Researcher: The target is arsenate reductase from Flavobacteriaceae, or possibly one domain of it: MKKVLYLSTCNTCKRILSEVNTEGFELQDTKKTPASKEDIELLRQHVDSYEALINRRAQLWQKRGLKNQDLSEEDYKALLLEHYSFIKRPIFIDGNQVFIGNSKKVVEALKVHLGE

The starting design is this minibinder: MKFKSIKEFFEYRLDRYEDIYWYAHQKFLYFKEKGIKVSKEYQNSLDELDSIIMDYEMVLRAGMDEKEFYALYDHFMKVFKKLDKIIKETEAQ

In silico complex, binder last:
């Protein structure tokens, strides 16, 4: 599977997509087509928890005061399925390799992987 | 402020960085709502803070050494200092 989960209104996503060769990748705008349950379960295999997939800078995360709540893994999974803003972005899936988020370390590894 | 471990201290710092990001992002949204012009550098600086916070979060989960945390702190503070200046200039419009 070669897929990118991104948000079309996110400047960081646009910049990263412009800096790498996405030929052969299905580009999925999570605002139009949210990450599926299958996508979330695949990603879970590459991280230690559903919490690790959460974008803590999402407006809804802050407005609901979620950092002050004692959330279970099931709660985190439900949030990831509820609204596109809760998942870290962008996410590149290339077979067994997954690159999650916009950190310099991850983007550098992505560029190396894609031969940029 | 009392911390049982160096890891707990770095977790506290992460929360503070997220608070700073939230503050700056809320002001960005406020300026946009009021029709006040915001610079591209404002958005770029917000994006850079977000990236540094994500690097910090990854280092914290990987259990890396203190030197990396201090380097990320220095970088965060440089970007925030620039962003704070941009916020003040935007307010003065």

Modeller: Every structure and every effect on binding here is a computational prediction, not a measurement.

Researcher: Is the binder's predicted binding to the target lower or higher after E68K?

Modeller: Neither; it is predicted to be essentially the same. Glu68, in the binder's third helix, forms a salt bridge with the target's Lys105, while lysine there finds no lasting partner. Since even reversing the charge is tolerated, that bridge seems to contribute little. The starting design remains the running best.

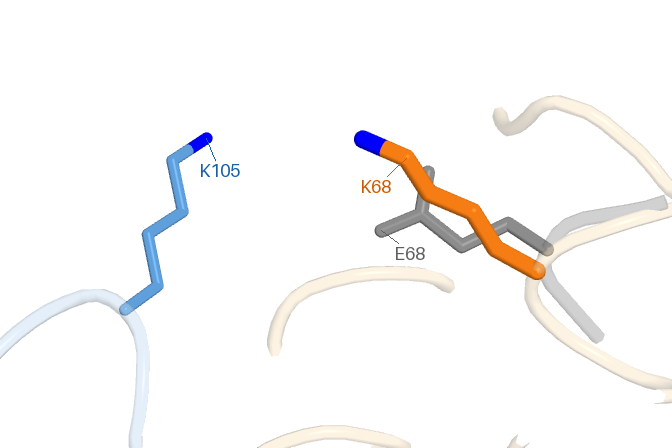
The binder's E68K is shown near the target's Lys105, with the old side chain gray, the new one orange and target residues blue. Only one of the repeated predictions is pictured each time, with dashes for its possible hydrogen bonds; the description keeps to bonds found in a majority of the models.

Researcher: Is the W22H variant predicted to be worse at binding the target than the running best?

Modeller: No, it is predicted to be better. Trp22, in the binder's first helix, rests against the target's Gln59 and Gln62. Histidine still touches Gln62, leans on the target's Arg57 and hydrogen-bonds to the backbone of its Arg56. The smaller, more polar ring probably fits this loop more closely. W22H is carried forward.

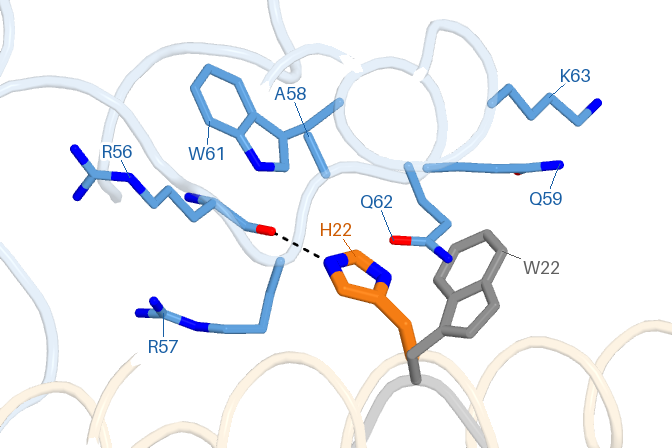
W22H is shown with the target's Arg56, Arg57, Gln59 and Gln62.

Researcher: Could E57D cost the binder some of its grip on the target?

Modeller: Yes, the predicted grip loosens. Glu57, in the binder's second helix, makes a salt bridge with the target's Lys88, and aspartate makes it too, so the contacts don't explain the loss. Being one methylene shorter may worsen the geometry. Glu57 stays.

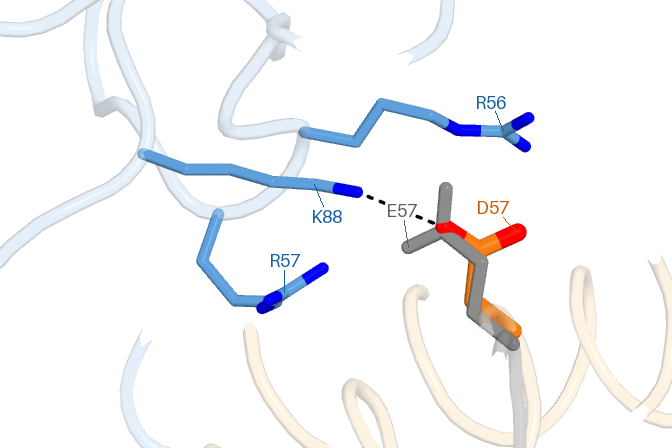
E57D is shown with the target's Arg56, Arg57 and Lys88.

Researcher: Does predicted binding fall or rise with E18D?

Modeller: It rises in the prediction. Glu18, in the binder's first helix, lies against the target's Arg56 and forms a salt bridge with its Arg57. Aspartate retains only the bridge, so no new contact accounts for the gain. Perhaps the shorter side chain holds its charge in place with less loss of flexibility. E18D joins W22H in the running best.

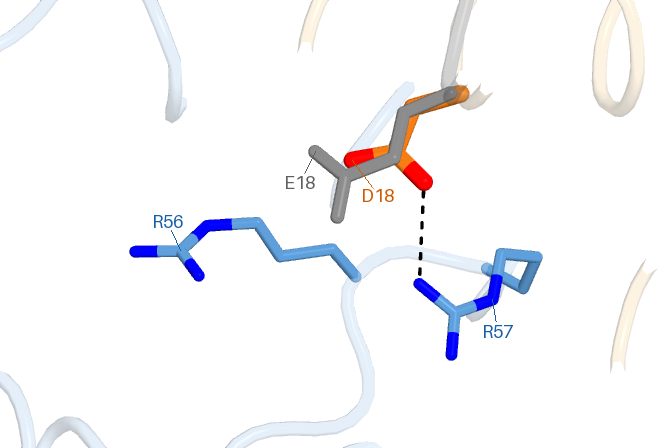
E18D is shown with the target's Arg56 and Arg57.

Researcher: Is the E57L variant expected to bind worse than the running best?

Modeller: Yes, it is predicted to be far worse. In the running best, the binder's Glu57 pairs with both Arg56 and Lys88 of the target. With leucine, the binder cannot be placed reliably on the target at all. A hydrocarbon side chain offers nothing to those positive charges, which is the likely cause. Glu57 is retained.

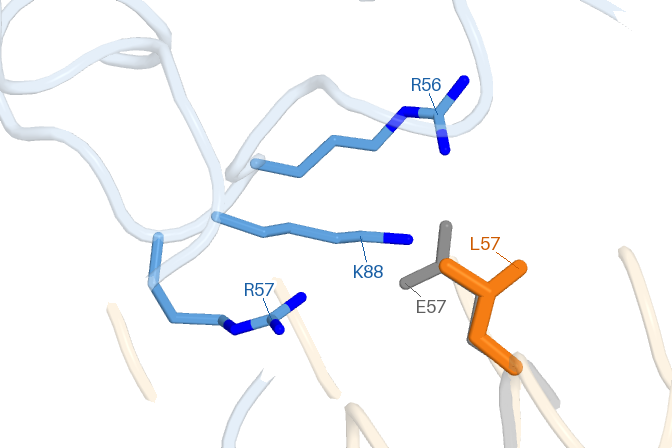
E57L, overlaid on the earlier design's pose, is shown with the target's Arg56, Arg57 and Lys88.

Researcher: Might D19W weaken the binder's hold?

Modeller: Yes, the modelled hold weakens. Asp19, in the binder's first helix, forms a salt bridge with the target's Lys67, whereas tryptophan settles against nothing on the target. The binder's Glu57 also loses the target's Arg56, which pairs with the binder's Asp15 instead, and the binder's Arg16 and Arg61 are no longer close to the target's Lys67 and Lys88, respectively. The lost bridges plausibly outweigh the new one and the eased repulsion. Asp19 stays.

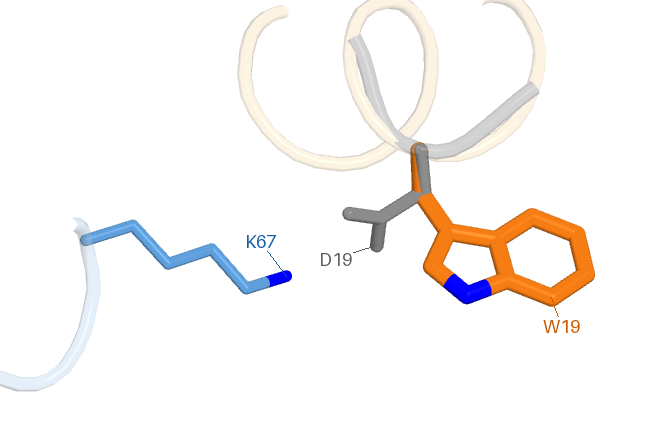
D19W is shown with the target's Lys67.

Researcher: Is predicted binding lower or higher after Q43S?

Modeller: Neither; the prediction is about the same. Gln43, in the binder's second helix, only grazes the target's Asn11, and the shorter serine has no consistent contact. There appears to be little to lose here, and the substitution is not adopted.

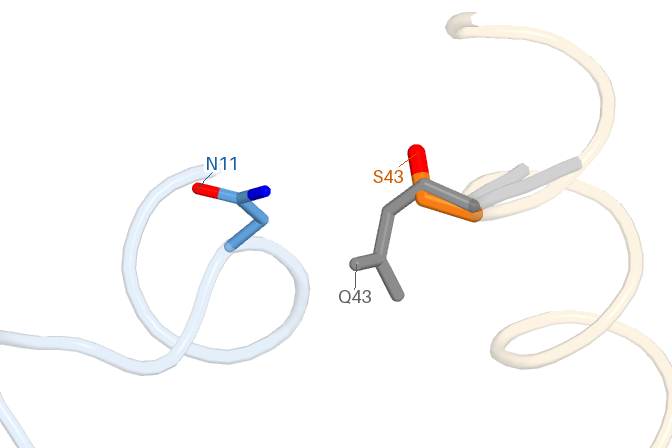
Q43S is shown with the target's Asn11.

Researcher: Does the D50E variant bind worse than the running best in the predictions?

Modeller: Yes, it is predicted to bind far worse. Asp50, in the binder's second helix, makes a salt bridge with the target's Arg57 and a hydrogen bond to its Asn102. Glutamate merely brushes those residues and the target's Asn55. Nearby, the binder's Glu57 switches from the target's Arg56 to its Arg57, and the binder's Asp15 picks up Arg56. The charge is unchanged, so the extra length probably pushes the carboxylate out of position. Asp50 stays.

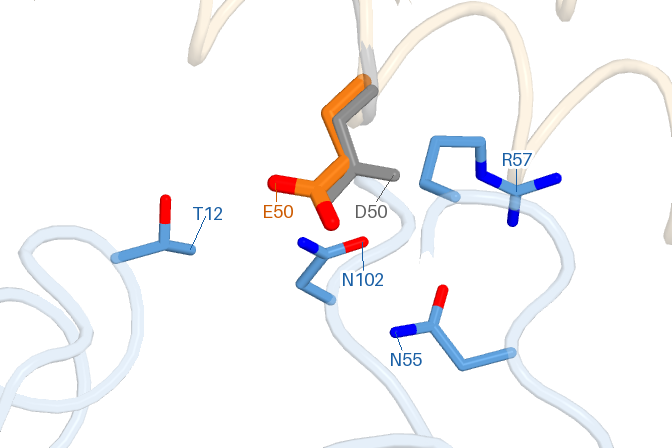
D50E is shown with the target's Thr12, Asn55, Arg57 and Asn102.

Researcher: Could R16N cost the binder some grip?

Modeller: Yes, the computed grip loosens. Arg16, in the binder's first helix, sits near the target's Lys67, a like charge, and asparagine has no persistent contact with the target. Removing a repulsion would normally help, so the contacts leave this unexplained. One possibility is that asparagine, a poor helix former, unsettles the helix. Arg16 is kept.

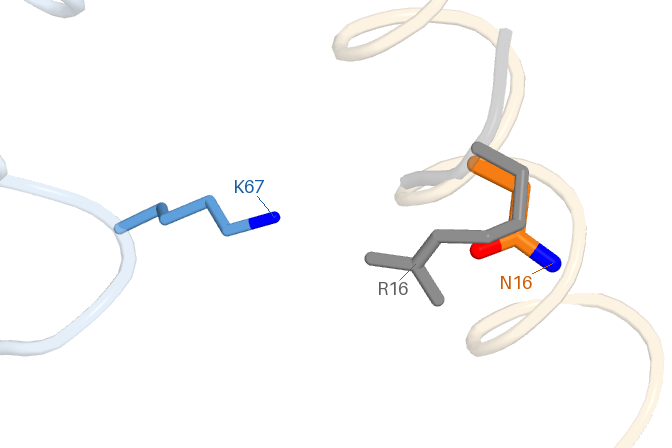
R16N is shown with the target's Lys67.

Researcher: Does Y21D lower or raise predicted binding?

Modeller: It lowers predicted binding greatly. The ring of Tyr21, in the binder's first helix, lies against the target's Arg57, and with aspartate no dependable binding arrangement emerges. An acid might seem a natural partner for arginine, but this position apparently needs the broad surface that an aromatic ring supplies. Tyr21 stays.

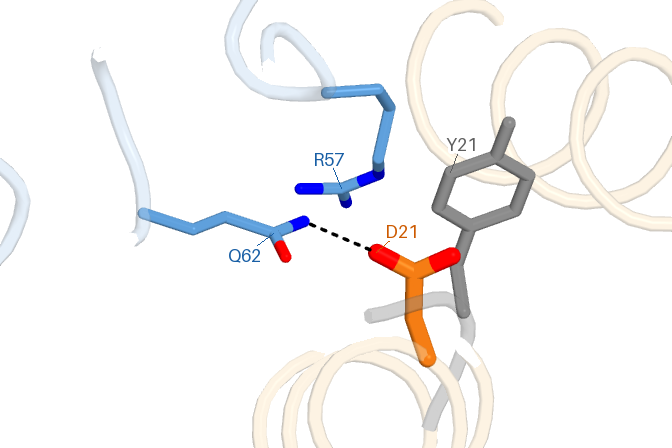
Y21D is shown with the target's Arg57 and Gln62.

Researcher: Is the H22P variant predicted to be a poorer binder than the running best?

Modeller: Yes, the prediction is far poorer. The binder's His22 hydrogen-bonds to the backbone of the target's Arg56 and nestles against its Arg57 and Gln62. With proline, the binder's position on the target becomes uncertain. Proline cannot donate that hydrogen bond and tends to kink helices, and either could be responsible. His22 remains.

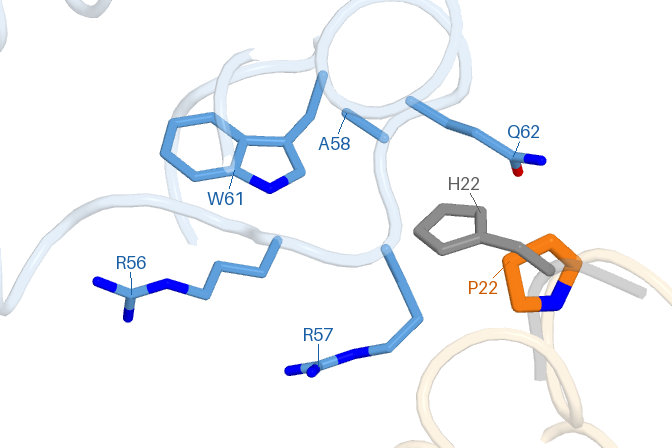
H22P is shown with the target's Arg56, Arg57, Ala58, Trp61 and Gln62.

Researcher: Might Q26Y loosen the binder's grip?

Modeller: No, the predicted grip stays about as before. Gln26, in the binder's first helix, just skims the target's Gln62, and tyrosine makes no stable contact. The position seems to lie at the rim of the interface. The running best is unchanged.

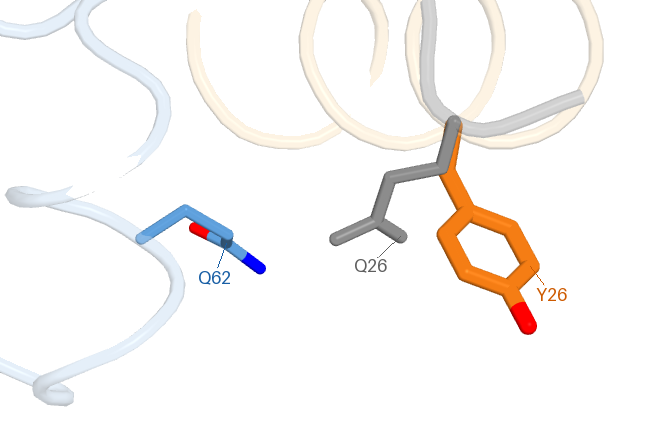
Q26Y is shown with the target's Gln62.

Researcher: Is predicted binding lower or higher with Q26H?

Modeller: Neither; it is computed to be much the same. Histidine at the binder's position 26 touches the target's Gln62 as lightly as glutamine does. One polar side chain replaces another with no new bond, and Gln26 stays.

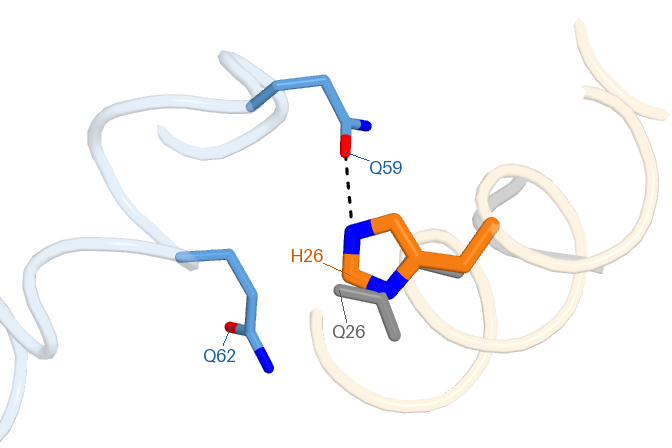
Q26H is shown with the target's Gln59 and Gln62.

Researcher: Is the M54E variant expected to bind worse than the running best?

Modeller: No, it is predicted to bind better. Met54, in the binder's second helix, sits against the target's Lys88, Asn102 and Ser103. Glutamate preserves those contacts, adds a salt bridge with the target's Arg57, and hydrogen-bonds to the backbone of Asn102 and Ser103. The binder's Glu57 also gains a bridge to that arginine. Glutamate probably fills the space much as methionine does while satisfying the polar groups around it. M54E joins W22H/E18D in the running best.

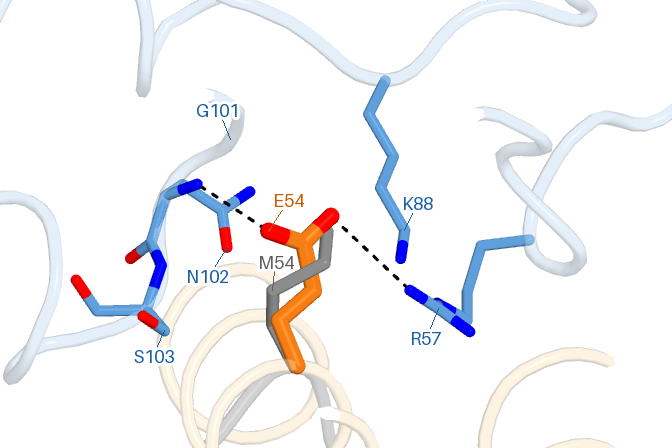
M54E is shown with the target's Arg57, Lys88, Gly101, Asn102 and Ser103.

Researcher: Could Q26W cost the binder some of its hold?

Modeller: No, the modelled hold is essentially unchanged. The faint contact between the binder's Gln26 and the target's Gln62 disappears, and tryptophan establishes none of its own. As with tyrosine and histidine, a ring seems to find nothing useful here. Gln26 is retained.

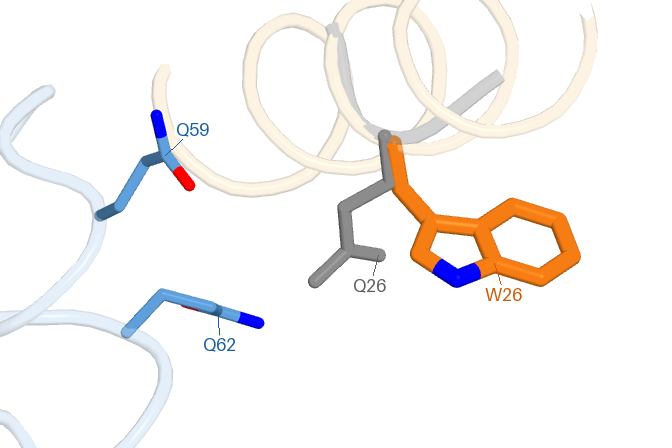
Q26W is shown with the target's Gln59 and Gln62.

Researcher: Does predicted binding go down or up after E57Q?

Modeller: It goes down in the prediction. The binder's Glu57 now forms salt bridges with the target's Arg56, Arg57 and Lys88. Glutamine only grazes Arg56 and Lys88, although the binder's Asp50 settles closer against the target's Arg57. Glutamine has nearly the same shape as glutamate, which points to charge as the missing ingredient. Together with aspartate and leucine, this suggests that both charge and reach matter. Glu57 stays.

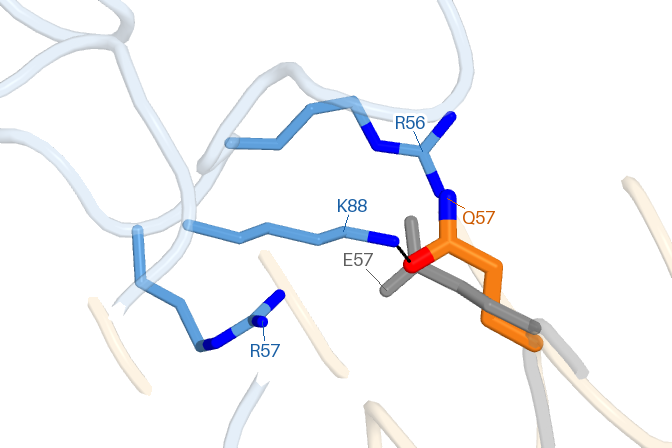
E57Q is shown with the target's Arg56, Arg57 and Lys88.

Researcher: Is the E54D variant predicted to bind worse than the running best?

Modeller: Yes, the prediction is worse. Aspartate at the binder's position 54 keeps the salt bridge with the target's Arg57, the hydrogen bond to the Asn102 backbone and the contact with Ser103. It loses the hydrogen bond to the Ser103 backbone and the close fit against Lys88 and Asn102. The binder's Asp50 leans more on the target's Arg57, but its Glu57 loses the bridge there. Aspartate is probably too short to fill the site, and Glu54 remains.

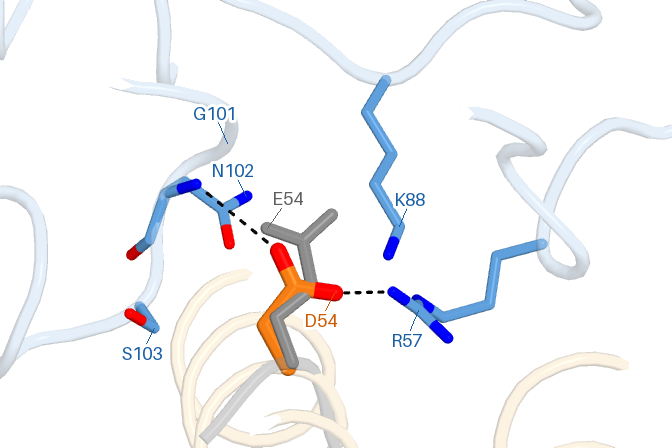
E54D is shown with the target's Arg57, Lys88, Gly101, Asn102 and Ser103.

Researcher: Which candidate is best overall?

Modeller: The one carrying E18D/W22H/M54E. It is predicted to bind far better than the starting design, with a confidently modelled interface. Its sequence is: MKFKSIKEFFEYRLDRYDDIYHYAHQKFLYFKEKGIKVSKEYQNSLDELDSIIEDYEMVLRAGMDEKEFYALYDHFMKVFKKLDKIIKETEAQ

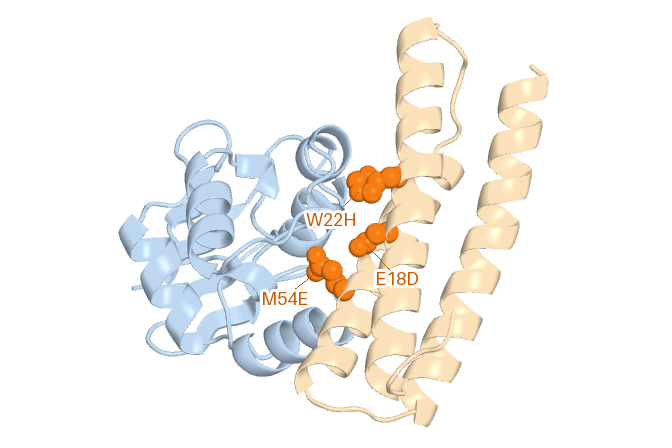
The whole final complex is shown with the target pale blue, the binder pale orange and the side chains that differ from the start as orange spheres.

Researcher: What does this target want from a binder?

Modeller: The predictions favor acidic side chains of well-matched length around the target's Arg56, Arg57 and Lys88 and its loop at Asn102 and Ser103. On the binder, that means the shorter aspartate at 18 and 50, and the longer glutamate at 54 and 57. They also favor Tyr21 against the target's Arg57, His22 bonding to the backbone of the target's Arg56, Asp19 paired with the target's Lys67, and, for unclear reasons, arginine over asparagine at 16.

The binder's His25, Ser51, Asp55 and Met58 also contact the target, but no candidate tests their importance. The substitutions at binder positions 26, 43 and 68 make little predicted difference.

The predictions argue against treating aspartate and glutamate as interchangeable, removing the charge at binder positions 19 or 57, trading the ring at 21 for an acid, or putting proline at 22.